# A nanobody against heat shock regulatory protein F33.4

What is the target? It is heat shock regulatory protein F33.4 from Betaproteobacteria, and the sequence shown may be only one domain of it.

Target sequence: MHVLDARARARLQNEDLQSALAGLDPRSRRIVEARWLIHEKPATLHDLGEEFGVSAERIRQVEVKAIQRMRASLMPLAATS

What is the binder? It is a nanobody of 118 residues, numbered here sequentially along the chain shown.

Starting design: QVQLVESGGGLVQPGGSLRLSCAASGFTSSLIEMNWYRQVPGQGLEWVTSIFWFGAARYADSVKGRFTVSRDNPKSTVSLQMNSLKPEDTGVYYCMAKDLYSGDERHWGQGTQVTVSS

Computed backbone of the complex, before any changes:
Amino acid sequence: MHVLDARARARLQNEDLQSALAGLDPRSRRIVEARWLIHEKPATLHDLGEEFGVSAERIRQVEVKAIQRMRASLMPLAATS
Amino acid sequence: QVQLVESGGGLVQPGGSLRLSCAASGFTSSLIEMNWYRQVPGQGLEWVTSIFWFGAARYADSVKGRFTVSRDNPKSTVSLQMNSLKPEDTGVYYCMAKDLYSGDERHWGQGTQVTVSS
């Protein structure tokens, strides 16, 4: 039964998302913001690789970990799905 | 063969409501951010709202308080409830899916027309 979990997740507030972002290290926060939170001209993996002096694959790995950390900080322990 | 199919568009008077749906299929991951964009004639695509697979949602300032995005993960659908519609909300509404693991790849639906007019 996932009805309560879906409804609780659909009601997350923008303030909670901003707090989760604030919990990331500066590089991870920049990557998430540029690729997931700025919607008109999101950065590519290559763009951020150039910005940080690392490969596009390294940026991809960092963003995956960053998003999962944000998810963990936003979710009650029982609501993992 | 990822597919996204929007539905629910139509003609509605100012102040009215519509509910859009996006049915998703063919994804191999459940870690999908779903997005709504709209195309106003003569302008570029405008971001409307996004929702992560874990339920965190964000809205453009122009729709905040009037639109609500929700998702039903067991049914692989996302919905956009649009209330208090205005003529400037007129456009073609597209859903877009972004998989956490797919890098820069994005999947778009074909769009559904929303017209807000007297």

How are the structures and outcomes known? All of them are computed; none is measured in the laboratory.

## The site

What does the binder face? It meets a mostly helical surface. Greasy target residues (Leu17, Trp36, Leu37, Ile67, Met70, Leu74, Met75) lie among basic ones, notably Arg35 and Arg71, with polar Gln13 and Gln68 nearby. In the starting design, the second loop covers much of the greasy surface. The third loop reaches Arg35, where the binder's Asp104 forms a salt bridge.

## The second loop at Arg71

What does aspartate do in place of Trp53, in the binder's second loop? The design ranks better than the starting design, its predicted affinity increases, and it becomes the parent. Trp53 lies against the target's Ile67 and Arg71. Asp53 gives up Ile67 but forms a salt bridge with Arg71. The likely reason is charge: an acid suits a basic neighbor. Small contact shifts elsewhere may also contribute.

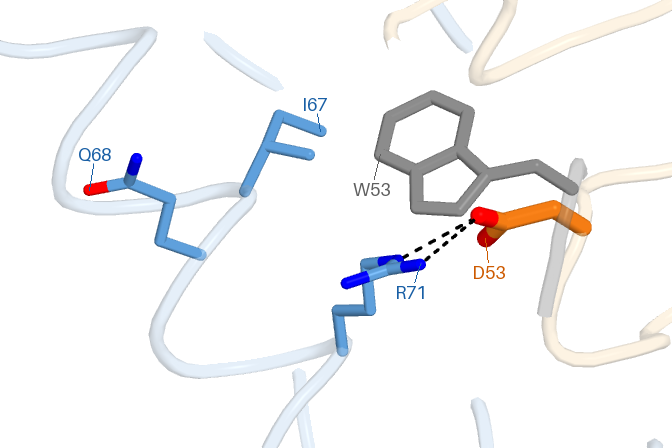
Aspartate in place of Trp53, with the old side chain gray, the new one orange and the target's Ile67, Gln68 and Arg71 blue. Throughout, dashed lines are the polar contacts of just the one model drawn; the text counts only contacts that most of the models share.

## The first loop at Trp36, and the rim of the third

How does glutamine compare with the parent's Glu33, in the first loop? It ranks better, with an increase in predicted affinity, and this design is the new parent. Glu33 rests against the target's Trp36. Gln33 keeps that contact and adds a hydrogen bond to Trp36's backbone. An uncharged polar side chain probably fits better here, since the glutamate has no basic partner in the model.

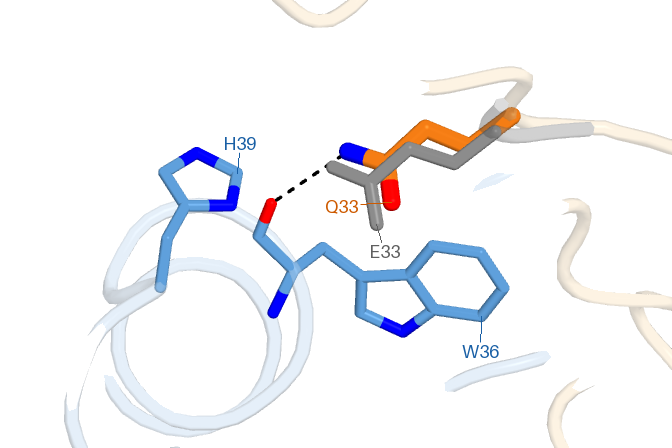
Glutamine in place of Glu33, near the target's Trp36 and His39.

Can tyrosine stand in for Arg106, near the end of the third loop? The design ranks worse than the parent, which stays, and predicted affinity decreases. Arg106 only grazes the target's His39 and Pro42, while Tyr106 makes equally slight contact with Arg35 and Pro42. The larger aromatic ring seems to bring bulk without a firm new contact.

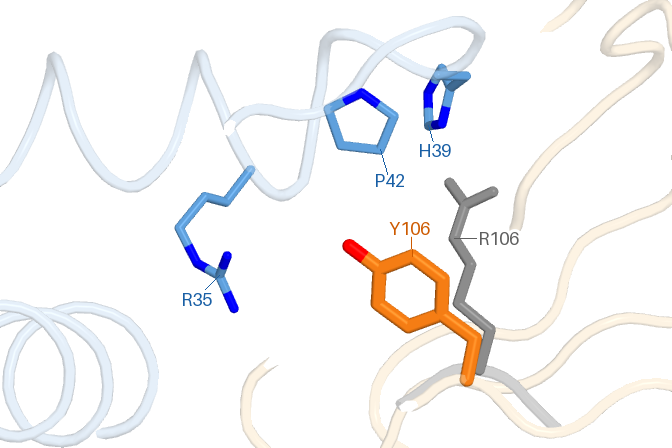
Tyrosine in place of Arg106, near the target's Arg35, His39 and Pro42.

Does it matter if isoleucine takes the place of Leu31, in the first loop? Hardly: the design ranks level with the parent, which is kept, and predicted affinity is essentially unchanged. Neither side chain has a lasting contact with the target, and the two are similar in size and greasiness.

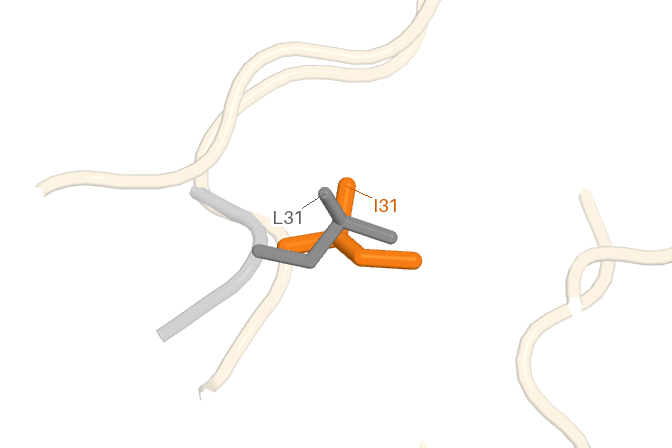
Isoleucine in place of Leu31, with no target residue close enough to be drawn.

## The second loop along the helices

What follows from valine in place of Ala56, in the second loop? Predicted affinity holds steady, so the parent remains. Both side chains lie against the target's Leu17. The binder's Gly55 gains a backbone hydrogen bond to Gln13, while Phe54 loses Met70 and Ala57 loses Gln13. These small exchanges may simply balance out.

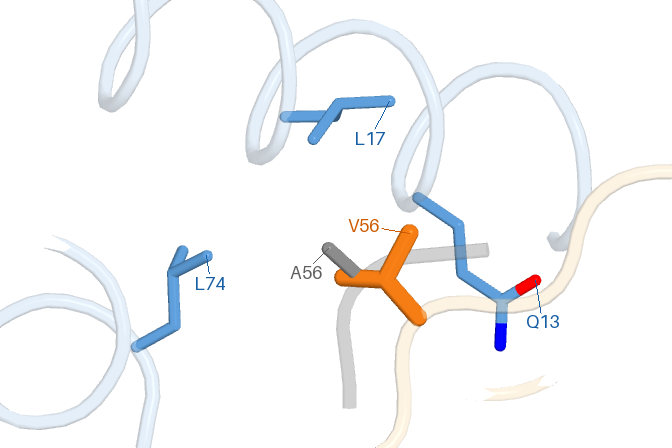
Valine in place of Ala56, near the target's Gln13, Leu17 and Leu74.

What if two replacements come together, isoleucine for Leu31 and tryptophan for Phe52? This design ranks about equal to the parent and is not carried forward; its predicted affinity barely moves. Residue 31 still touches nothing lasting. Phe52 lies against the target's Trp36 and Leu37, and Trp52 keeps both while adding Leu17 and Ile67. Phe54 and Ala57 lose contacts nearby, which may offset that gain. A larger aromatic ring appears tolerated here.

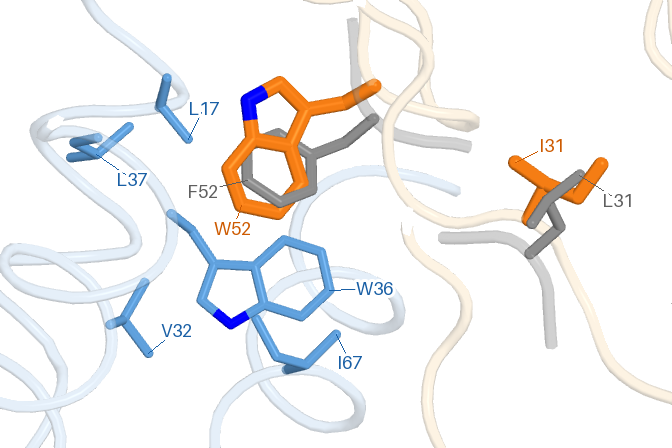
Tryptophan in place of Phe52 and isoleucine in place of Leu31, near the target's Leu17, Val32, Trp36, Leu37 and Ile67.

Is leucine a fair exchange for Phe52? The design ranks far worse, with a large decrease in predicted affinity, and the parent stands. Where Phe52 lies firmly against the target's Trp36 and Leu37, Leu52 only brushes them. Leucine is greasy too, so what is missing is probably the phenylalanine's size and aromatic ring.

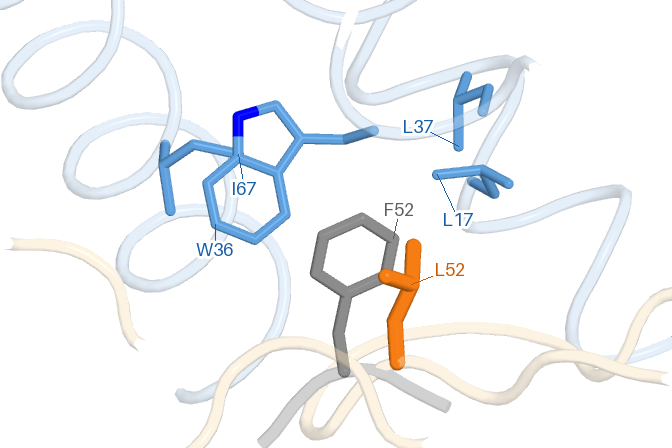
Leucine in place of Phe52, near the target's Leu17, Trp36, Leu37 and Ile67.

And tyrosine in place of Phe54, two residues along? Predicted affinity decreases sharply; the design ranks far worse and the parent is retained. Phe54 covers the target's Met70, Arg71, Leu74 and Met75. Tyr54 keeps only Arg71 and Leu74. The ring remains, so the added polar hydroxyl is the likely trouble in such a greasy spot.

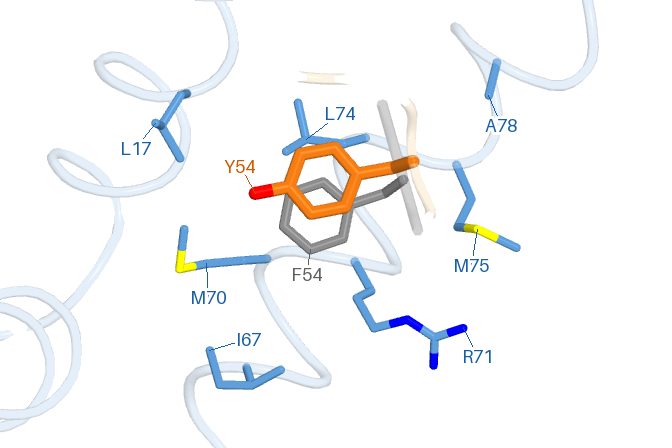
Tyrosine in place of Phe54, near the target's Leu17, Ile67, Met70, Arg71, Leu74, Met75 and Ala78.

How does valine fare in place of Phe52? Far worse than the parent, which keeps its place, and again the drop in predicted affinity is large. Val52 has no lasting contact with the target, so the hold on Trp36 and Leu37 is gone. The side chain is presumably too small to fill the space.

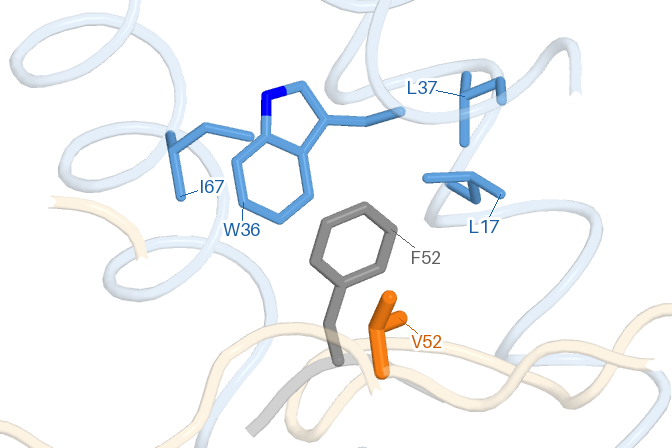
Valine in place of Phe52, near the target's Leu17, Trp36, Leu37 and Ile67.

Would tyrosine serve in place of Asp53? The design ranks worse than the parent, which is unchanged, and predicted affinity decreases. Asp53 holds the target's Arg71 through a salt bridge; Tyr53 lies against Met75 instead. A neutral ring cannot replace the lost charge pairing, which probably accounts for the result.

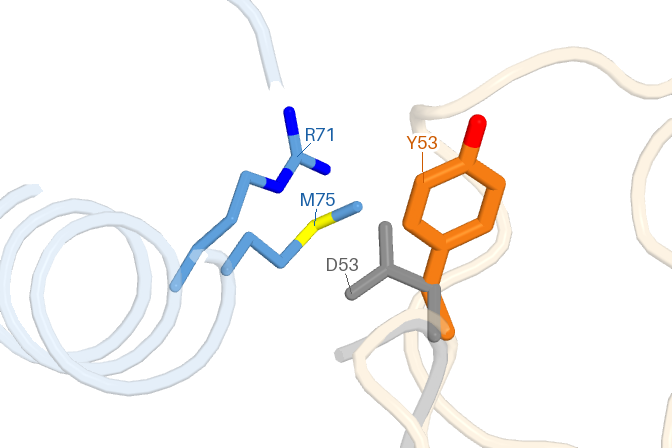
Tyrosine in place of Asp53, near the target's Arg71 and Met75.

What happens with valine in place of Ala56 and phenylalanine in place of Arg58? Together they rank worse, predicted affinity decreases, and the parent continues. Val56 still lies against the target's Leu17. Arg58 rests on Leu17 and Leu37 and hydrogen-bonds to Leu37's backbone; Phe58 touches Leu37 and His39 without that bond. Since the valine alone changes little, the loss of arginine's polar group is the likelier cause.

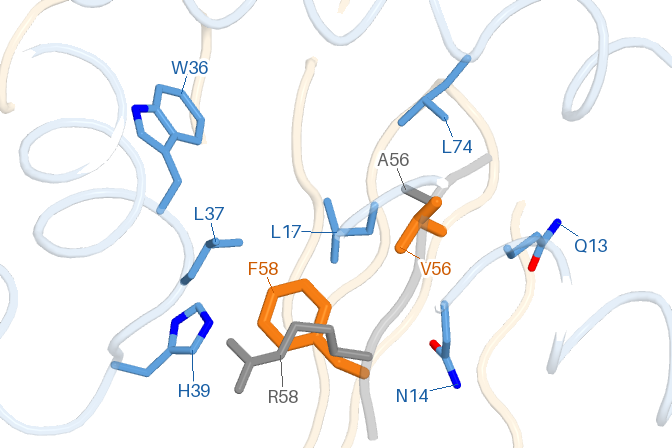
Phenylalanine in place of Arg58 and valine in place of Ala56, near the target's Gln13, Asn14, Leu17, Trp36, Leu37, His39 and Leu74.

## The first loop's edge and the third loop

Does tyrosine in place of Ser29, in the first loop, find anything to hold? The design ranks about the same as the parent, which stays, with no real change in predicted affinity. Neither side chain keeps a contact with the target. Leu100, in the third loop, gains contact with Trp36, but without visible benefit.

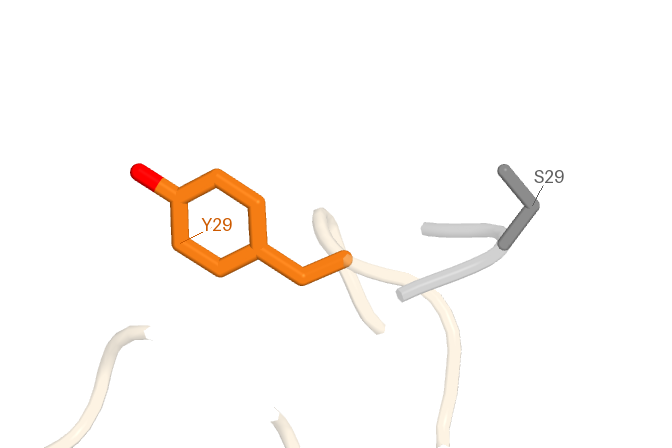
Tyrosine in place of Ser29, with the old binder laid onto the new pose and no target residue close enough to be drawn.

What do isoleucine in place of Leu31 and glycine in place of Ser102 do together? The design ranks better, its predicted affinity increases, and it becomes the parent. The contacts do not explain this: neither position touches the target lastingly, and Tyr101 even loses its hydrogen bond to Gln68. Isoleucine alone makes no real difference, which points to the glycine or to the pair, but glycine is not tested alone.

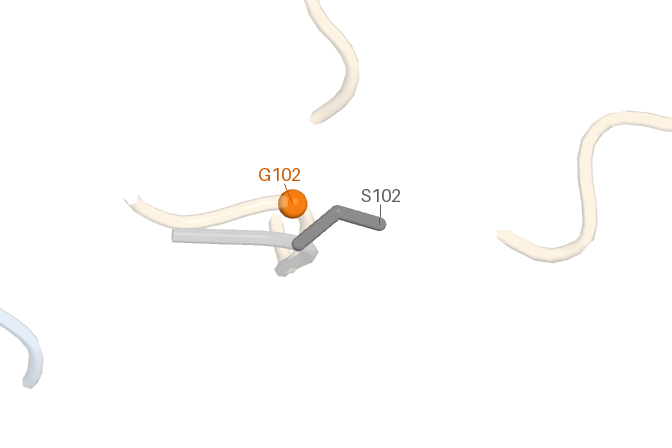
Glycine in place of Ser102, with no target residue close enough to be drawn.

What if serine replaces Phe52 while glutamate replaces Leu100, in the third loop? The design ranks far worse than the parent, which holds, and predicted affinity decreases greatly. In the parent, Phe52 lies against the target's Trp36 and Leu37, and Leu100 against Val64 and Ile67. The variant's modelled pose is too uncertain to read contacts from. Both replacements put polar groups in greasy places, but their shares cannot be separated.

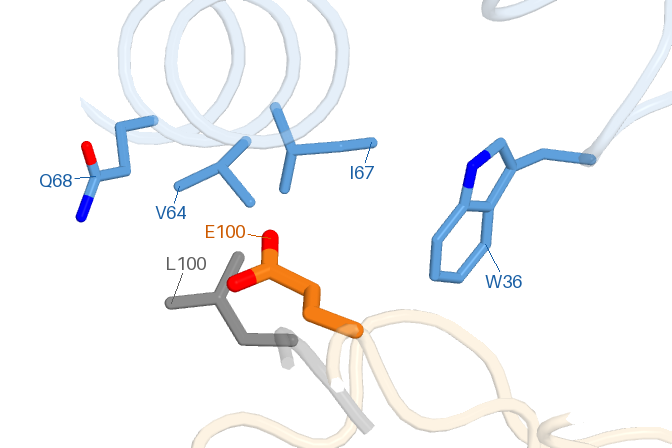
Glutamate in place of Leu100, with the variant laid onto the earlier design's pose, near the target's Trp36, Val64, Ile67 and Gln68.

And tryptophan in place of Gln33 with tyrosine in place of Asp104? A far worse rank and a large decrease in predicted affinity; the parent stays. Trp33 reaches the target's Trp36 and His39 but loses the hydrogen bond to Trp36's backbone. Tyr104 has no lasting contact, whereas Asp104 forms a salt bridge with Arg35 and meets Thr44 and Leu45. Losing that charge pairing probably hurts, though the tryptophan's share is unknown.

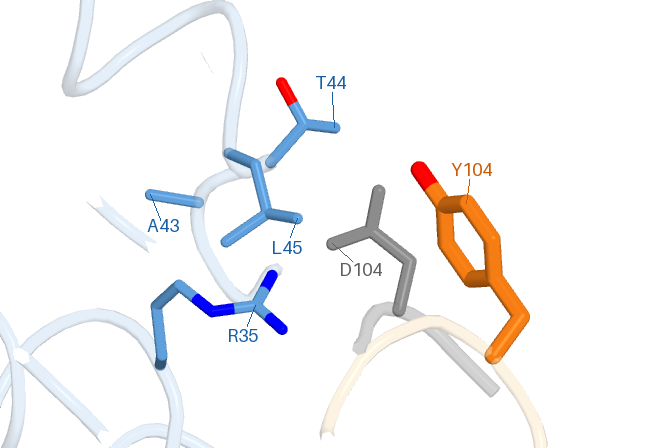
Tyrosine in place of Asp104, near the target's Arg35, Ala43, Thr44 and Leu45.

Is serine any different from Arg106? Not noticeably: the design ranks level with the parent, which is kept, and predicted affinity stays flat. Arg106 merely grazes the target's Pro42, and Ser106 touches nothing lasting. The arginine's charge seems to matter little here.

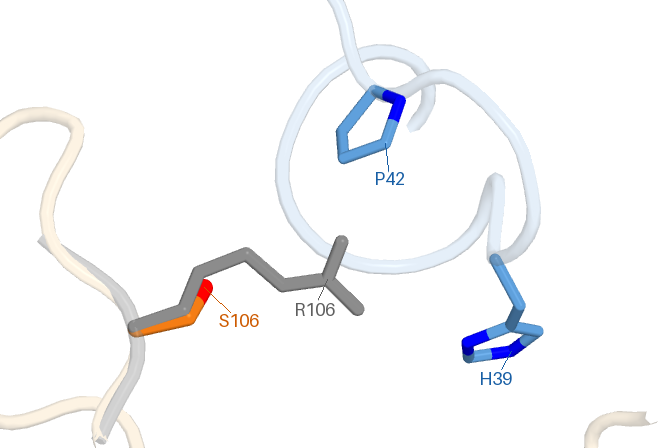
Serine in place of Arg106, near the target's His39 and Pro42.

## The second loop's far end

Does a longer polar side chain, glutamine in place of Ala57, change matters? The design ranks about the same, predicted affinity is steady, and the parent remains. Ala57 rests on the target's Gln13, while Gln57 only skims Ala10. Some neighboring contacts go too, so the extra length seems to gain nothing firm.

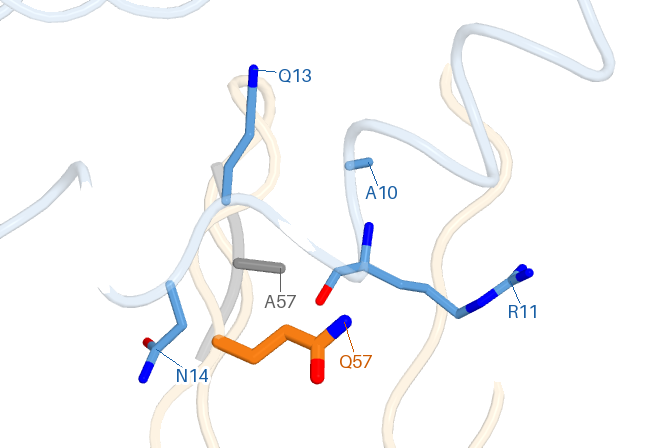
Glutamine in place of Ala57, near the target's Ala10, Arg11, Gln13 and Asn14.

## The whole interface

Which design is best overall? It is the one carrying Ile31, Gln33, Asp53 and Gly102, which ranks far better than the starting design, with a large increase in predicted affinity.

Best design: QVQLVESGGGLVQPGGSLRLSCAASGFTSSIIQMNWYRQVPGQGLEWVTSIFDFGAARYADSVKGRFTVSRDNPKSTVSLQMNSLKPEDTGVYYCMAKDLYGGDERHWGQGTQVTVSS

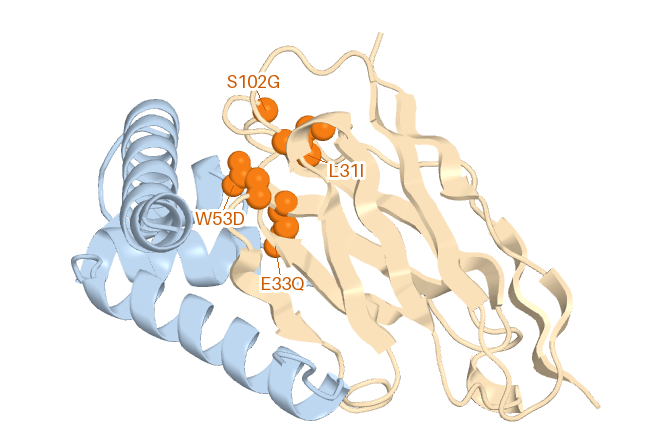
The whole final complex, with the target pale blue, the binder pale orange and the side chains that differ from the start as orange spheres.

## What this target wants from a binder

Which positions carry the interface? The predictions favor a large aromatic at 52, against the target's Trp36 and Leu37: phenylalanine and tryptophan serve, while leucine and valine fall far short. At 54 they favor phenylalanine over tyrosine, beside Met70, Leu74 and Met75.

Where does charge or polarity help? An acid at 53 suits Arg71 better than either aromatic tried. Glutamine at 33 is preferred to glutamate beside Trp36. Arginine at 58 looks worth keeping, and so does Asp104 opposite Arg35, though both are tested only alongside a second replacement. So is Leu100, whose greasy contact with Val64 and Ile67 seems sensible to preserve.

What is best avoided? The predictions speak against shrinking residue 52, adding a hydroxyl at 54, giving up the acid at 53 and placing a bulky ring at 106. Positions 29, 31, 56 and 57 tolerate the replacements tried singly, so they offer freedom more than gain. Glycine at 102 appears in the best design, but its benefit remains unexplained.